Fitting a nanobody to a helical patch on an actinomycete protein

The surface this nanobody covers is formed by two helical stretches of a nucleic acid-binding protein from Actinomycetes. It mixes small and greasy side chains with glutamines, an arginine and several acids.

The target sequence: MADTYDFPDSLRQAQLELHQVTADLAALGRTLPWSVVPLPGWSRPDGHWYPSSRPDSPGWTEEQQQQVAALRARALELSATVSTHPFWDTVEKAKVVEARTALKHLHEHGDGHDETTADGTTSA

The starting nanobody: QVQLQESGGGLVQAGGSLRLSCAASGNISSILAMGWYRQAPGKEREFVAAIFRSGVTIYADSVKGRFTISRDNAKNTVYLQMNSLKPEDTAVYYCASFPDDYWGQGTQVTVSS

Residues are numbered sequentially along each chain, with no antibody numbering scheme. One target helix presents Q20, V21, D24, A27, L28 and T31, and the other E63, Q66, Q67, A70, L71 and R74. Every structure and outcome here is computed, and none comes from a binding measurement. Each design makes one replacement in the nanobody and is compared with the incumbent, the best design so far.

The first design is S54K, in CDR2. The binder's serine rests against target Q20 and V21 and hydrogen bonds to D24, both directly and through the backbone. Computed binding goes down sharply, and the variant has no reliable docked arrangement. Lysine might seem a natural partner for an aspartate, but it is probably too long for a spot where serine fits closely.

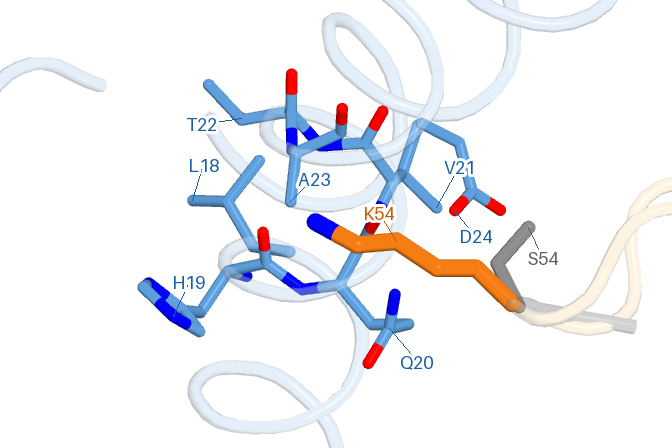
S54K laid onto the earlier pose beside target Q20, V21 and D24, with the old side chain in gray, the new one in orange and target residues in blue. Only one of the repeated predictions is pictured each time, with dashes for its possible hydrogen bonds; the text counts only contacts that most of the models share.

Next is I58V, which shortens a CDR2 side chain lying against target Q67. The replacement is predicted to be beneficial, and this design becomes the incumbent. Valine keeps Q67 and adds Q66, while the binder's V56 picks up target V21. Losing a methyl group may let the loop settle closer to the helices.

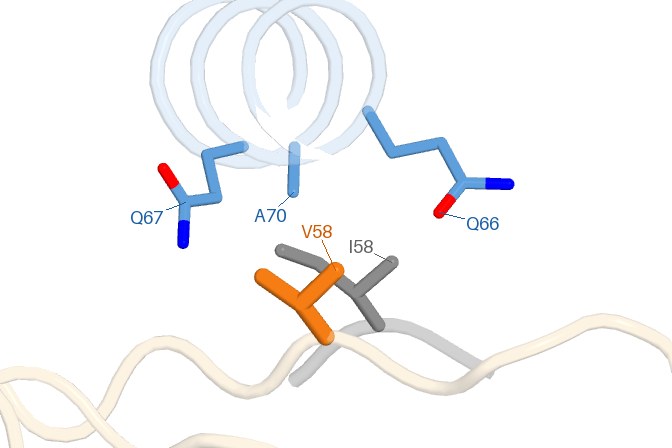
I58V with target Q66, Q67 and A70.

R53Y replaces the CDR2 arginine that forms a salt bridge with target D24. The modelled interaction gets much weaker, and the nanobody can no longer be placed with confidence. Tyrosine gives up the positive charge and puts a rigid ring where a flexible chain was. Either change could be responsible.

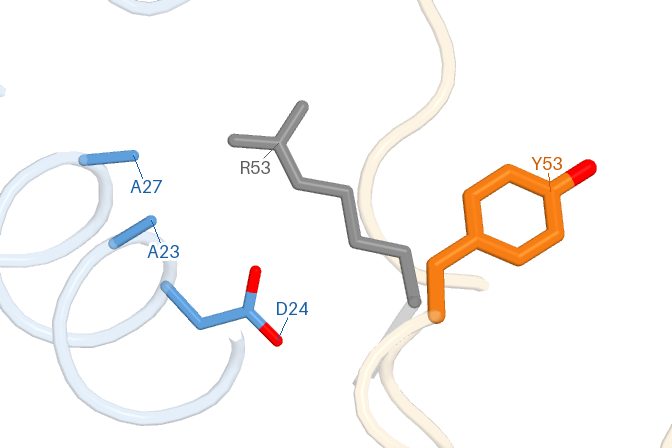
R53Y laid onto the earlier pose, with target A23, D24 and A27.

The binder's F52, also in CDR2, spans both helices, touching target D24, Q67 and L71. F52M is computed to be strongly unfavorable. No dependable pose emerges to inspect, but methionine is also hydrophobic, so greasiness alone seems insufficient. The broad, flat shape of the ring may be what matters.

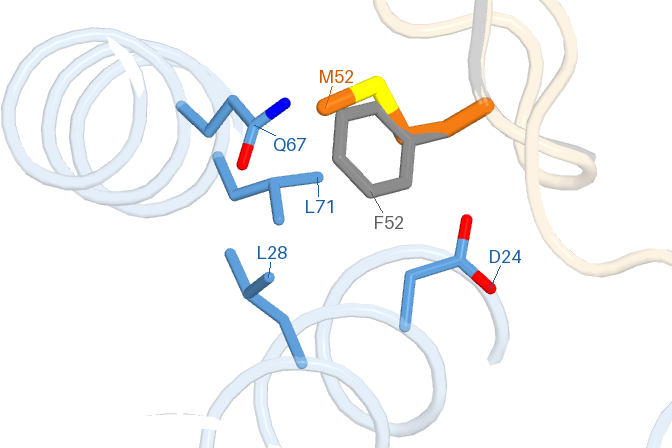
F52M laid onto the earlier pose, with target D24, L28, Q67 and L71.

Over in CDR3, F98D changes a phenylalanine that leans on target L28 and T31 in the incumbent. This design is far inferior by the score, and its placement is uncertain. Aspartate removes a nonpolar surface and brings a charge toward a leucine, where the cost of shedding water would probably go unpaid.

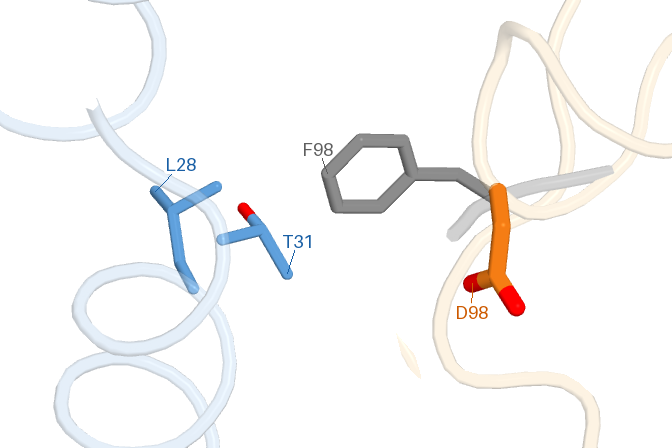
F98D laid onto the earlier pose, with target L28 and T31.

A33K alters a CDR1 alanine that has no consistent contact with the target. Computed binding goes up, so K33 joins V58 in the incumbent. The lysine lies against target Q67 and hydrogen bonds to it. A longer side chain plausibly uses space that alanine leaves empty, though this design cannot separate the value of size from that of the bond.

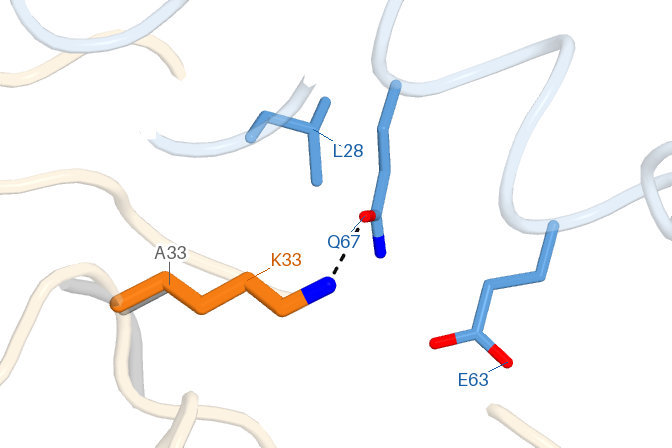
A33K with target L28, E63 and Q67.

Y59T swaps a CDR2 tyrosine that only grazes target Q66. The replacement is predicted to be neutral, and the incumbent stays. Threonine grazes Q66 just as lightly, which suggests that the ring contributes little to the interface.

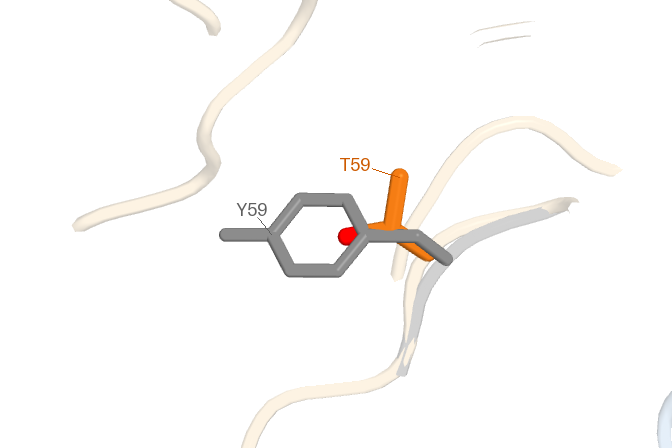
Y59T, with no target residue near enough to be drawn.

K33L exchanges the binder's new lysine, with its packing and hydrogen bond to target Q67, for a nonpolar side chain. Computed binding holds roughly level, and lysine is retained. Leucine only brushes Q67, while a close approach between two negative charges, binder D61 and target E62, disappears. That relief may offset the lost bond, or added bulk may be most of what position 33 needs. Either way, the hydrogen bond looks dispensable.

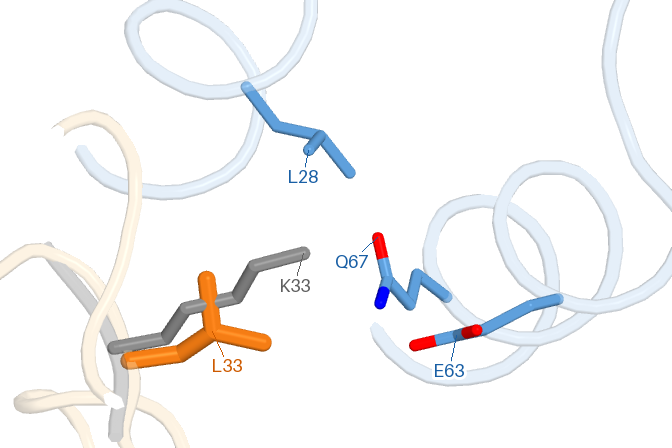
K33L with target L28, E63 and Q67.

V56L enlarges a CDR2 valine nestled against target A70, L71 and R74. The design is about equal to the incumbent by the score and is not carried forward. Leucine touches the same residues, binder Y59 gains a backbone hydrogen bond to target Q66, and binder D61 again parts from target E62. The site appears to accept an extra carbon without rewarding it.

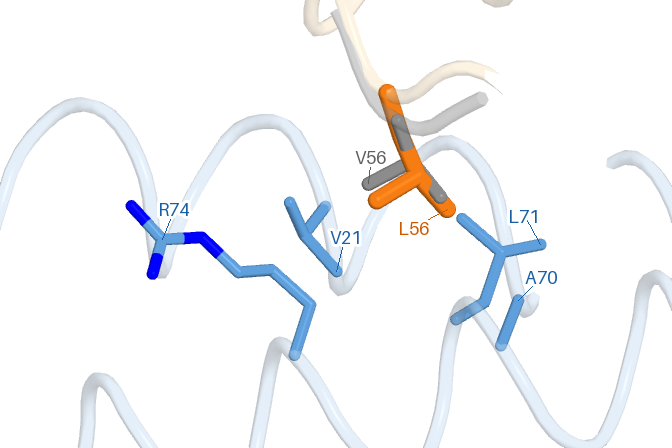
V56L with target V21, A70, L71 and R74.

F52W puts a larger ring in place of the binder's phenylalanine, which now contacts target D24, L28, Q67 and L71. The modelled interaction is essentially unchanged, so phenylalanine stays. Tryptophan packs against D24, L28 and L71 and hydrogen bonds to Q67. Binder K33 gains a salt bridge to target E63 and binder F98 gains contact with A27 and L28, but binder L32 loses its hold on D24, A27 and L28. The gains and losses seem to cancel, and the contrast with methionine points to a preference for an aromatic ring.

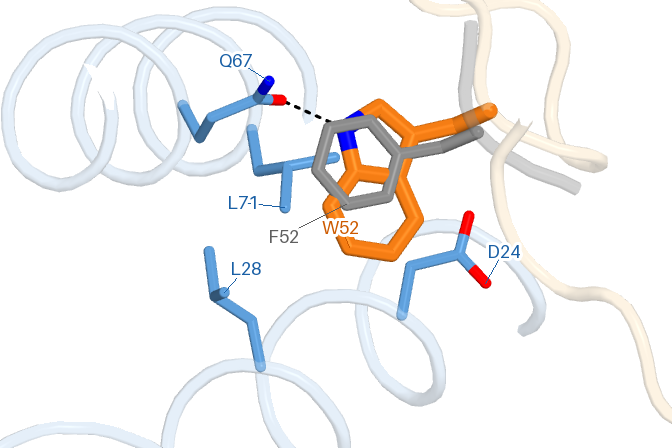
F52W with target D24, L28, Q67 and L71.

S54L returns to the binder serine that sits by target Q20 and V21 and hydrogen bonds to D24. The replacement is predicted to be severely deleterious. Leucine lies against E17 and Q20 instead, the bonds to D24 vanish, and binder F52 loses D24 too. Together with the lysine result, this suggests that position 54 needs a small side chain that can bond to the aspartate at close range.

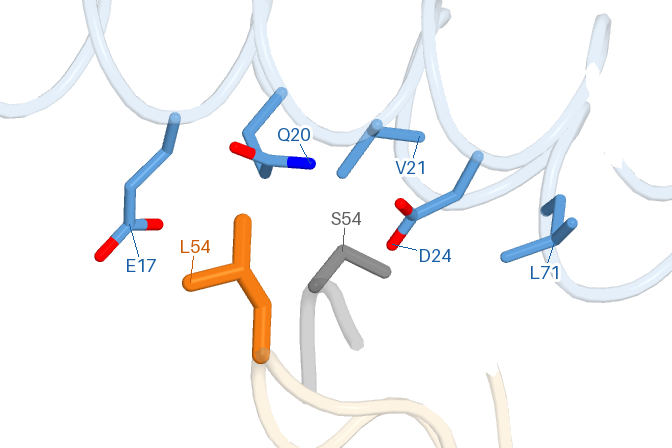
S54L with target E17, Q20, V21, D24 and L71.

V56A trims the binder valine that meets target A70, L71 and R74. Computed binding goes down a long way. Alanine keeps only a faint touch on L71, and a new contact between binder V58 and target A70 does not make up for it. Since leucine is tolerated, this patch seems to require at least a valine's worth of nonpolar bulk.

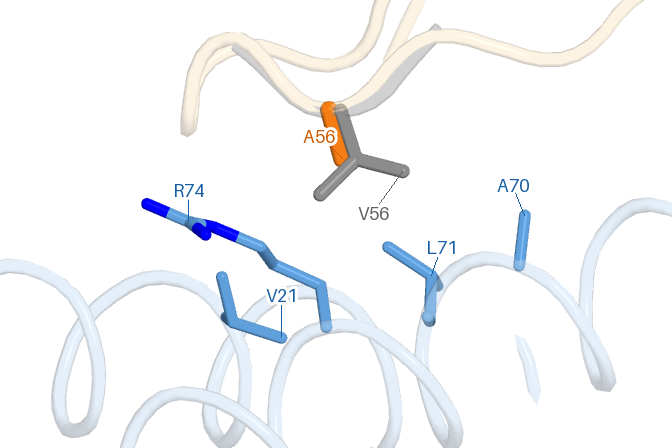
V56A with target V21, A70, L71 and R74.

With V58K, a long, charged side chain replaces the binder valine resting on target Q66 and Q67. The modelled interaction gets far weaker, leaving no trustworthy pose. Valine also outperforms isoleucine here, so the likeliest reading is a tight space that suits a compact, uncharged residue.

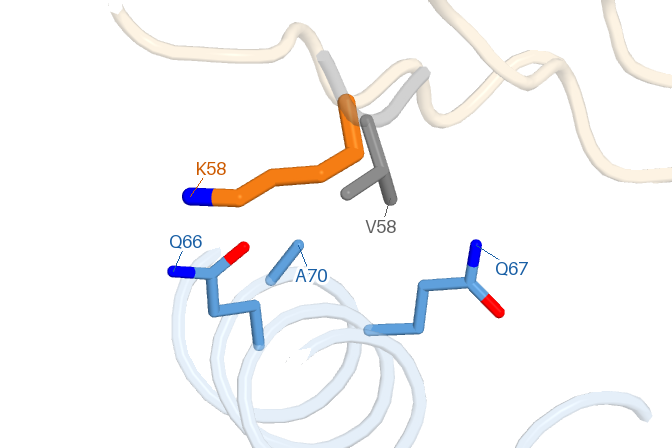
V58K with target Q66, Q67 and A70.

L32W enlarges the CDR1 leucine that lies along target D24, A27 and L28. This is computed to be favorable, and the design takes over as the incumbent. Tryptophan covers A27, L28 and T31, a largely nonpolar stretch that plausibly suits a broad ring, and binder D61 gains a hydrogen bond to target Q66. Meanwhile binder K33 stops packing against Q67, F52 loses L28, and R53 gives up its salt bridge to D24. That bridge is apparently not essential, so its loss may not fully explain the R53Y result.

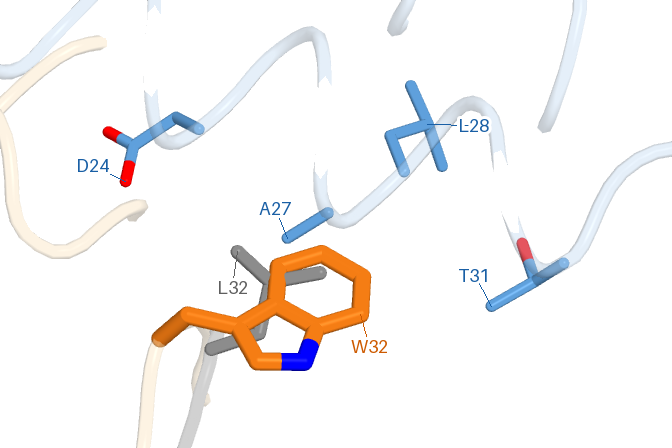
L32W with target D24, A27, L28 and T31.

T57R changes a CDR2 threonine that only skims target A70. Computed binding hardly moves, and the incumbent stands. Arginine finds no lasting partner on the target, so it probably points into solvent, unlike its neighbors at 56 and 58.

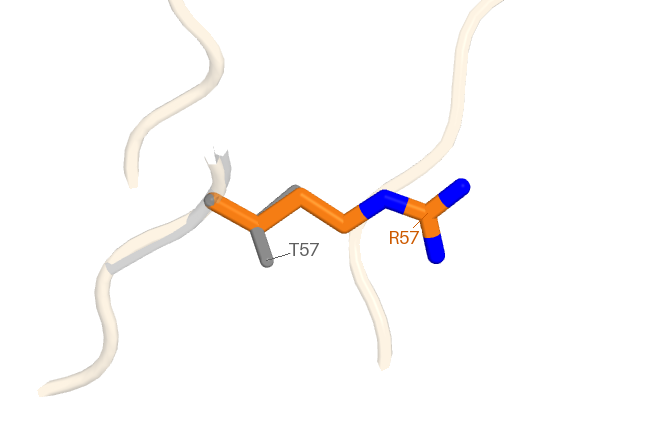
T57R, with no target residue close enough to be shown.

F52L substitutes a branched aliphatic side chain for the binder ring touching target D24, Q67 and L71. By the score, the design is greatly inferior. Leucine reaches only L71, and binder W32 loses T31. Salt bridges form from binder K33 to target E63 and from binder R53 to target D24, yet they do not rescue it. As with methionine, the missing ring is the likely cause.

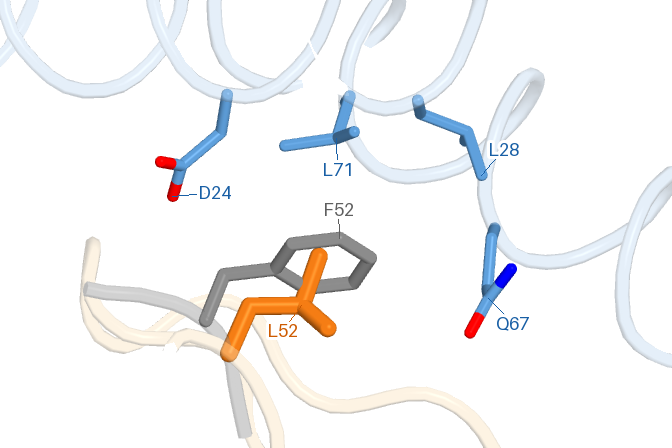
F52L with target D24, L28, Q67 and L71.

The best design overall carries I58V, A33K and L32W. It is far superior to the start by the score, and its interface is predicted with confidence.

Its sequence: QVQLQESGGGLVQAGGSLRLSCAASGNISSIWKMGWYRQAPGKEREFVAAIFRSGVTVYADSVKGRFTISRDNAKNTVYLQMNSLKPEDTAVYYCASFPDDYWGQGTQVTVSS

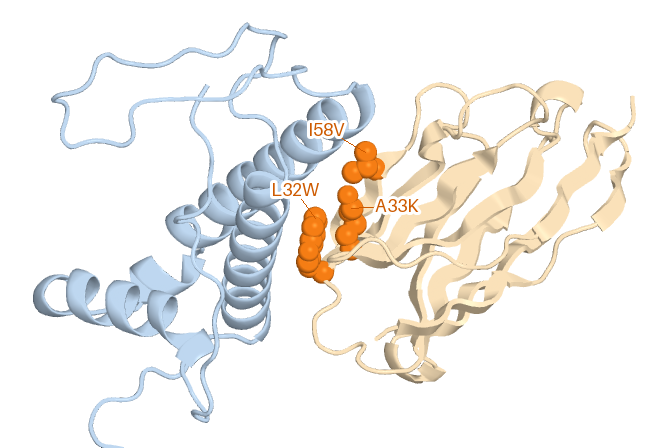
The whole final complex, with the target in pale blue, the binder in pale orange and the side chains that differ from the start as orange spheres.

Against this target, the predictions favor a closely fitted CDR2. Binder position 52 wants an aromatic ring, phenylalanine or tryptophan, spanning target D24, Q67 and L71. Position 54 does best as serine, hydrogen bonded to D24. Position 56 needs valine or leucine against A70, L71 and R74, and position 58 prefers valine against Q66 and Q67.

In CDR1, they favor tryptophan at 32 over target A27, L28 and T31, and something longer than alanine at 33, where lysine and leucine do about equally well. R53 and F98 are worth keeping, although each is tested against only one alternative. Framework Y37 and F47 meet target E63 in both the starting and final models but are never varied. Positions 57 and 59 appear to have some freedom.

The replacements to avoid, by these predictions, are a nonaromatic residue at 52, tyrosine at 53, a large side chain at 54, alanine at 56, lysine at 58 and aspartate at 98. Although the surface carries several acids, adding positive charge is no general route to better computed binding, and side chains of the right size and shape appear to count for more.